# Side-chain changes in a minibinder against a GNAT acetyltransferase

Target, a GNAT superfamily N-acetyltransferase from Actinomycetes: MEDVVPRVGLTSDPAVGSDVWAVHDAVFGDQDDEASWRGNVWDRHAAREGFRVATAYAGEVLVGFAYGHTGERGQWFSDRLTEVLDDEVSRIWVGGHFEVVTLGVLEQHRGAGVGRRLLDILTAGLPHERWLLQTTADPDEPARRLYAAAGWSVIGPGTGPGTVVMGFRRRPGSAPGCRDRSGAPRSPARRSPRTGSP

Starting minibinder, 85 residues: MLEVLKFLNSLSDEELKEIIDAYLREEYEAFRKKDEISYQAYQVASKILIHAMIYNGGSGELTKEQLVRRFRHQLKRLIEKEEKK

The predicted pose of the binder on its target:
């Protein structure tokens, strides 16, 4: 039986957390139960400015997600970045940025472009000029290839050994409603051809 | 390799915490100088820890206990994948 091709969507409603928990647990396995995950992870992020969730549903079953929010000084990640990045890089990139926090896809749905579709819809229409995430320093890992294909670049070391921070810089006129400025067509999620397209 | 993954998975949570602490303090040279098997185990552990730290909220706000649980989860997944070969 062929599974339904996943349908991607975008919501800022934290009620999706029940579905997200099941995928988080299957992919990461680091929390005792949903209540612990909500108290330790989900509720904090869901309360932040700019919170949004990209979802991938196969029928009524969530098979992938990605979420993010506005990053600001006073948040652990932003403060750590100011400590590890060169001062000039930190001044350019950190604060008021969009922060991709987590992207997870169930193993049986990997390799079919779901991760890229989640990233694309998560970042669609963002007003933020600068977007940040942390990932592995190994350029051959699937996550690195995904972000590189989506136009993200390494901007410096991450918060721990073996990690890097990647950034994406939205050019003026790259937002969906800005096609008519300067004559340069751009999208907030594209810099180069994608791999793993749906 | 599978041998190293199973060795790591056989360690107690307290022993895994010591590895996590050494990784976070970048004290891996002590393992490198000890013997080849200890060094290989540390290298594998470092790779798993990177994934564990990145994929849980991206914040690094996990407790050591939560890091150990994520680490053990990833070990079990990797062991299963290796055993299918």
């Amino acid at each position: 039986m062929e599974d339904v091709v996943p349908r991607v969507g975008l919501t800022s409603d934290p009620a999706v957390g029940s579905d997200v928990w099941a995928v988080h647990d299957a992919v990461f396995g680091d929390q005792d139960d949903e209540a612990s995950w909500r108290g330790n992870v989900w509720d904090r992020h869901a309360a932040r400015e700019g919170f949004r969730v990209a979802t991938a549903y196969a029928g009524e079953v969530l098979v992938g997600f990605a979420y993010g929010h506005t990053g600001e000084r006073g948040q652990w990640f932003s403060d750590r970045l100011t400590e590890v990045l060169d001062d000039e890089v930190s001044r350019i990139w950190v604060g008021g940025h969009f922060e991709v926090v987590t992207l997870g896809v169930l193993e049986q749905h990997r390799g079919a472009g779901v991760g890229r579709r989640l990233l694309d819809i998560l970042t669609a229409g963002l007003p933020h000029e600068r977007w940040l995430l942390q990932t592995t320093a190994d350029p051959d890992e699937p996550a690195r290839r995904l972000y590189a294909a989506a136009g993200w670049s390494v901007i410096g070391p991450g918060t721990g050994p073996g990690t890097v921070v990647m950034g994406f810089r939205r050019r003026p006129g790259s937002a969906p409603g800005c096609r008519d400025r300067s004559g340069a067509p751009r999208s907030p999620a594209r810099r180069s051809p994608r791999t793993g397209s749906p | 390799m599978l041998e190293v993954l199973k060795f790591l998975n056989s360690l107690s949570d307290e022993e895994l915490k010591e590895i996590i602490d050494a990784y976070l303090r970048e004290e891996y040279e002590a393992f490198r100088k000890k013997d080849e098997i200890s060094y290989q185990a540390y290298q594998v552990a470092s790779k798993i820890l990177i994934h564990a730290m990145i994929y849980n909220g991206g914040s690094g706000e996990l407790t050591k206990e939560q890091l150990v649980r994520r680490f053990r989860h990833q070990l079990k997944r990797l062991i299963e994948k290796e055993e299918k070969k």

All structures and binding changes here come from computer predictions rather than measurements.

At the start, the binder's fourth helix lies against target F28, T135 and T136, its fifth follows the acidic target loop around D30 and D32, and its Y23 and E26 meet target P161. Each candidate is made from the incumbent, the best design so far, and compared with it.

## Y55A

In which direction does Y55A move binding?

Prediction: Sharply upward, and this candidate becomes the incumbent. Alanine in helix 4 still touches target F28, although binder R70 leaves that ring and binder Q74 loses a hydrogen bond to target V27. Tyrosine may be too bulky here.

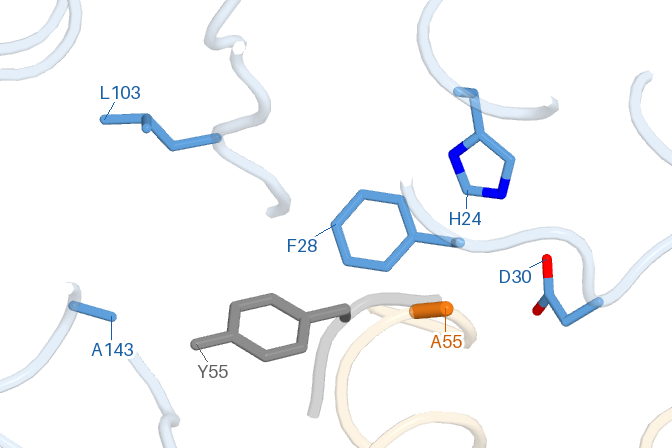
Y55A, with the old side chain gray, the new one orange and target residues, including F28 and D30, blue. Each close-up shows one of several predicted models, with close polar atoms joined by dashes; the text follows the consensus of the predictions, so the two can differ.

## I50K/K81R

Does binding go down after I50K/K81R?

Prediction: Yes, it drops. In helix 4, isoleucine rests against target T136 and G162, whereas lysine only grazes T136, and the binder shifts. Arginine in helix 5 preserves the salt bridge to target E107. Lost nonpolar packing is a plausible cause, but the paired changes prevent assigning blame.

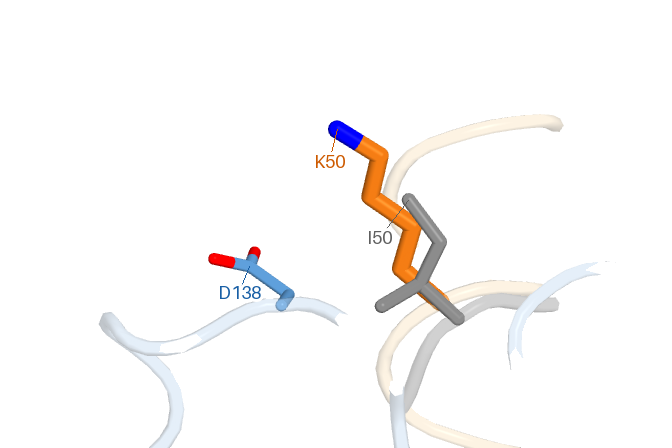
I50K near target D138, with the old binder superimposed on the new pose.

## K81H

How would you characterise binding with K81H?

Prediction: Impaired. The salt bridge to target E107 becomes a hydrogen bond, and binder H73 gains a bond to the backbone of target A26. These contacts do not clearly explain the decline.

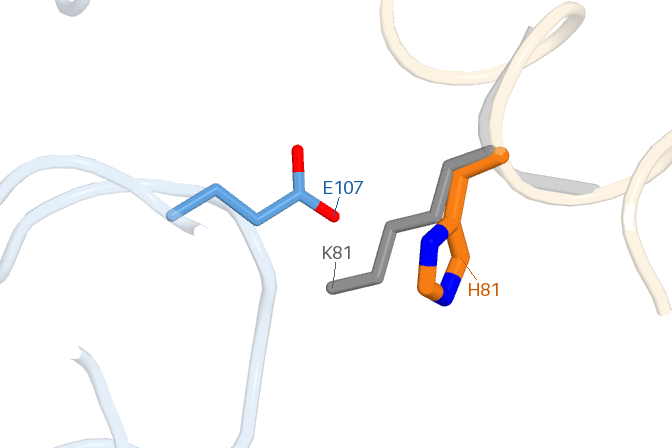
K81H beside target E107, with the old binder overlaid on the new pose.

## Q66N

How does Q66N fare against the incumbent?

Prediction: Far worse. Shortening this helix 5 amide trades a faint contact with target N40 for one with target D30. Hydrogen bonds appear elsewhere, so the contacts leave the large loss unexplained.

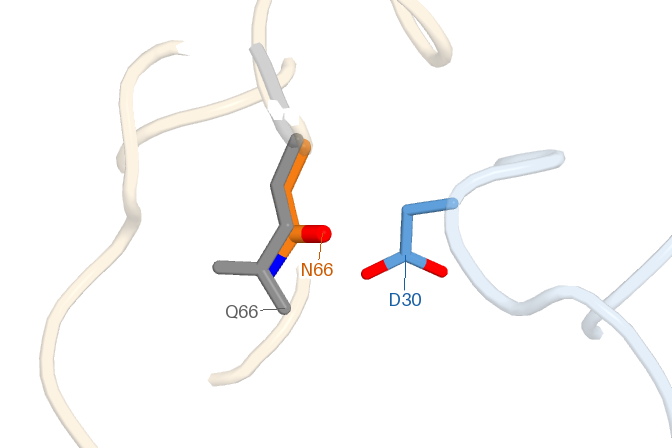
Q66N beside target D30, with the old binder fitted onto the new pose.

## G57S

Which way does binding move with G57S?

Prediction: Downward. The loop glycine skims target H45 and V101, while serine sits against target F77 and Q134. Despite the added contact, the loop may need glycine's backbone freedom.

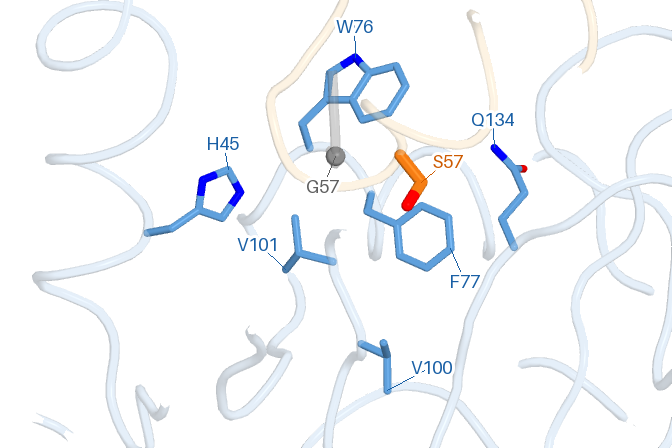
G57S among target H45, F77, V101 and Q134.

## E26A

Does E26A reduce binding?

Prediction: Yes, it does. The loop glutamate leans on target P161, but alanine finds no lasting partner. Binder R70 also loses its salt bridge to target D30. New hydrogen bonds elsewhere apparently fail to compensate.

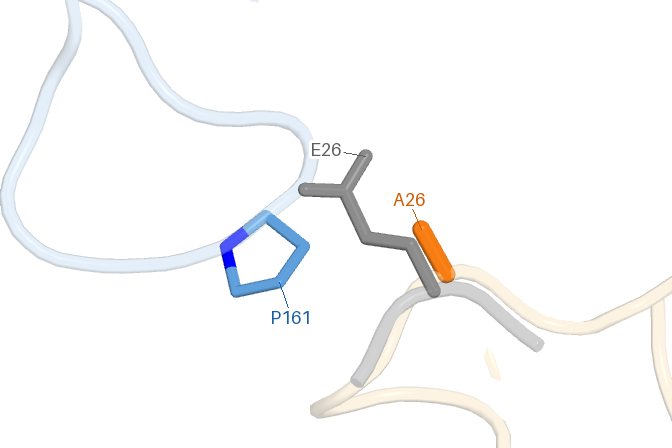
E26A beside target P161.

## K81G

What is the binding outcome of K81G?

Prediction: Improved binding, and the change is kept. Glycine gives up the salt bridge to target E107 and has no stable target contact, while the backbone of binder G58 gains a hydrogen bond to target R48. The bridge seems dispensable, and the benefit may be indirect.

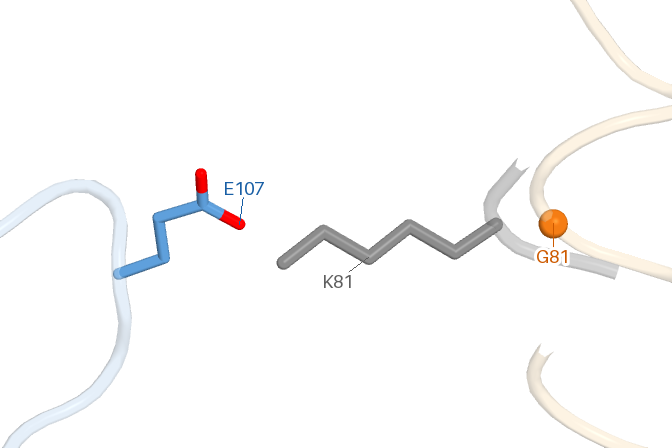
K81G near target E107.

## H51K

How does H51K compare with the incumbent?

Prediction: It fares better and takes over. Histidine in helix 4 only brushes target V27 and F28. Lysine hydrogen-bonds to the V27 backbone and lies against F28, probably because its flexible chain can follow the ring while its amine reaches a carbonyl.

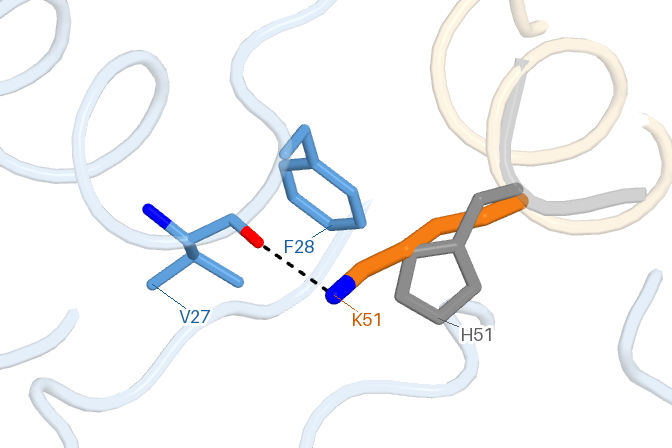
H51K beside target V27 and F28.

## S59Q

In which direction does S59Q shift binding?

Prediction: Steeply downward. The loop serine hydrogen-bonds to the backbone of target N40. Glutamine loses that bond and meets target V41, though its backbone still bonds to target R44. Binder H73 and Q74 lose hydrogen bonds too, suggesting that the longer side chain unsettles helix 5.

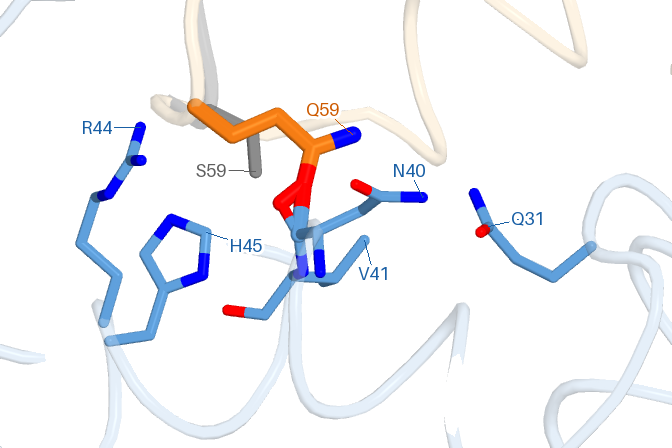
S59Q among target N40, V41 and R44.

## R70L

Does binding fall with R70L?

Prediction: Yes, it falls. Leucine in helix 5 keeps arginine's contact with target D30 and Q31 but cannot form its salt bridge to D30. Binder Q74 also loses its backbone bond to target G29. Whether either loss causes the decline is unclear.

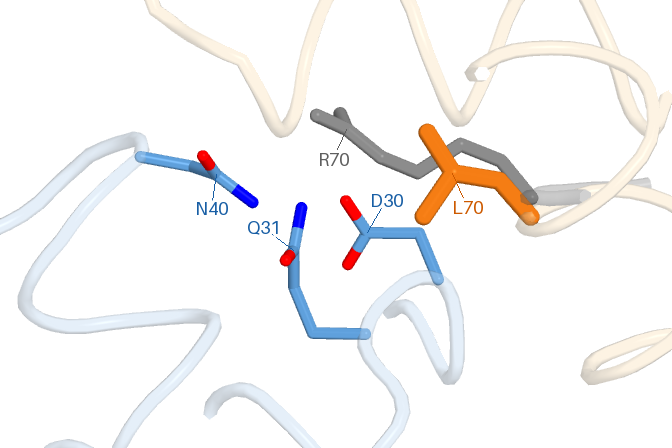
R70L near target D30, Q31 and N40.

## G60V

How would you describe binding after G60V?

Prediction: Severely impaired. Glycine lightly touches target W76, and valine adds only glancing contacts with target N40 and R44. Its loop neighbours G58 and S59 lose hydrogen bonds to target H45 and N40, respectively. A branched residue probably distorts the loop.

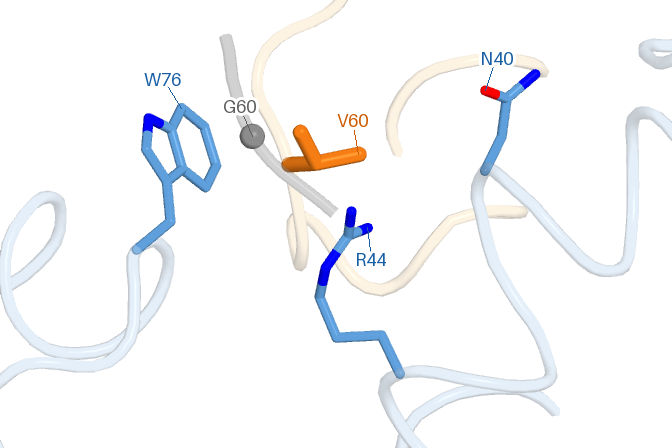
G60V among target N40, R44 and W76.

## R70I

How does R70I fare beside the incumbent?

Prediction: About equally, so arginine stays. Isoleucine touches target D30 without a salt bridge, and binder S59 gains a hydrogen bond to target H45. Since leucine also lacks the bridge, its loss alone cannot explain that candidate's decline.

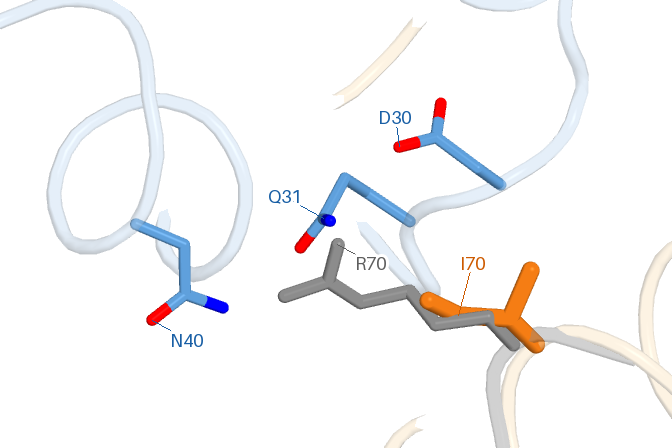
R70I near target D30, Q31 and N40.

## Y23R/S59F

Which way does Y23R/S59F take binding?

Prediction: Far downward, with no reliable placement of the binder. The changes remove the helix 2 tyrosine that hydrogen-bonds to target P161 and the loop serine that bonds to target N40. Either could matter, and the new contacts are unknown.

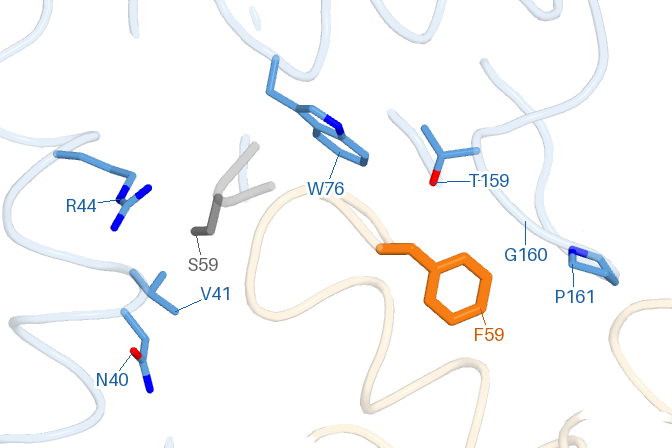
S59F near target N40, R44 and W76, with the candidate overlaid on the earlier design's pose.

## R70T

Is binding lower after R70T?

Prediction: Yes, much lower. Threonine replaces the salt bridge to target D30 with a hydrogen bond to its backbone, while binder Q74 loses its hold on target G29 and D30. The contacts do not settle why threonine does so much worse than isoleucine.

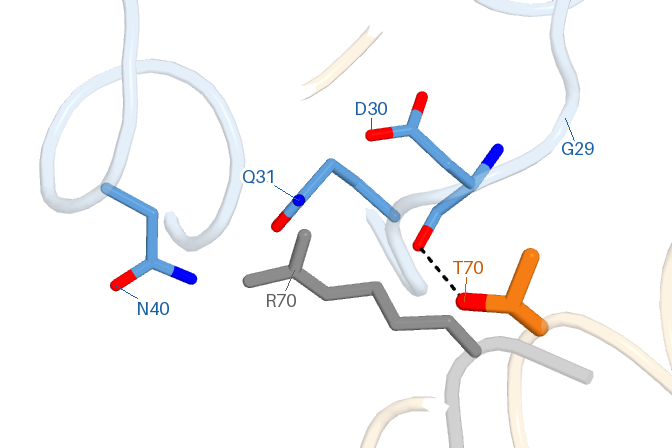
R70T beside target G29, D30 and Q31.

## M53I/R69D

What happens to binding with M53I/R69D?

Prediction: It improves, and both changes are kept. Like methionine, isoleucine in helix 4 grazes target Q134 and G160, and it also skims target T159 and T163. Aspartate in helix 5 replaces a salt bridge to target D32 with a normally unfavorable pairing of like charges, but binder H73 gains a hydrogen bond to D32. That rearrangement may compensate, though neither change can be credited alone.

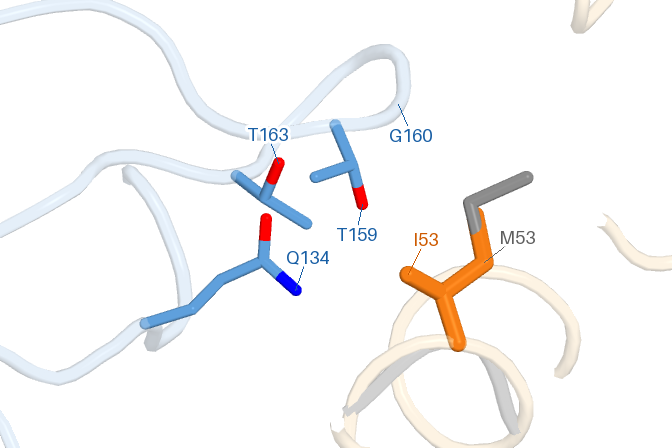
M53I among target Q134, T159, G160 and T163.

## Y23I/Q74W

How does Y23I/Q74W do against the incumbent?

Prediction: Far worse, and no trustworthy bound arrangement emerges. Isoleucine cannot reproduce tyrosine's hydrogen bond to target P161, and tryptophan may crowd helix 5 where glutamine meets target G29 and D30. Their effects cannot be separated.

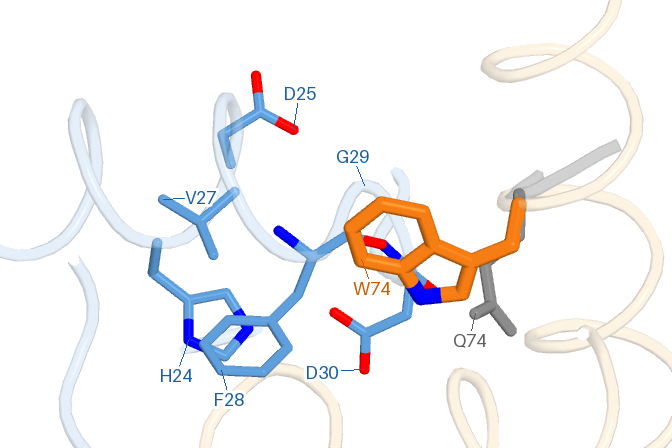
Q74W near target F28, G29 and D30, with the candidate superimposed on the earlier design's pose.

## The best design and what this target wants

The best design carries H51K/M53I/Y55A/R69D/K81G and is predicted to bind far better than the start, with a confidently modelled interface.

Its sequence: MLEVLKFLNSLSDEELKEIIDAYLREEYEAFRKKDEISYQAYQVASKILIKAIIANGGSGELTKEQLVDRFRHQLKRLIEGEEKK

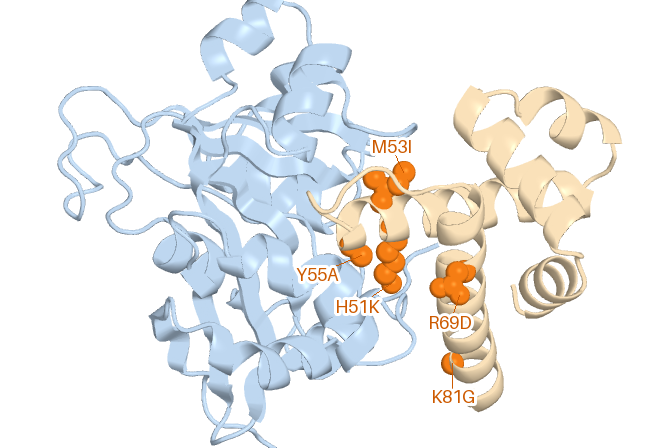
The whole final complex, with the target pale blue, the binder pale orange and side chains that differ from the start as orange spheres.

Around target V27 and F28, the predictions favor a small alanine at binder position 55 and a flexible hydrogen-bond donor, lysine, at 51. Nonpolar binder I50 and I54 cover target T136 and T135, while binder Y23 and E26 hold target P161.

In the binder loop facing target N40, R44, H45 and R48, the predictions favor glycines at 57 and 60 and serine at 59, with G58 bonding through its backbone. Nearby, binder E61 rests on target W76.

Along helix 5, polar H73, Q74 and R77 engage the target stretch from D25 to D32. Binder position 70 accepts arginine or isoleucine, 81 does best as glycine, and I53 and D69 are supported only as a pair.

The predictions argue against enlarging binder residues 57, 59 or 60, shortening E26 or Q66, or placing leucine or threonine at 70. A salt bridge alone is a poor guide, since some favored candidates give one up.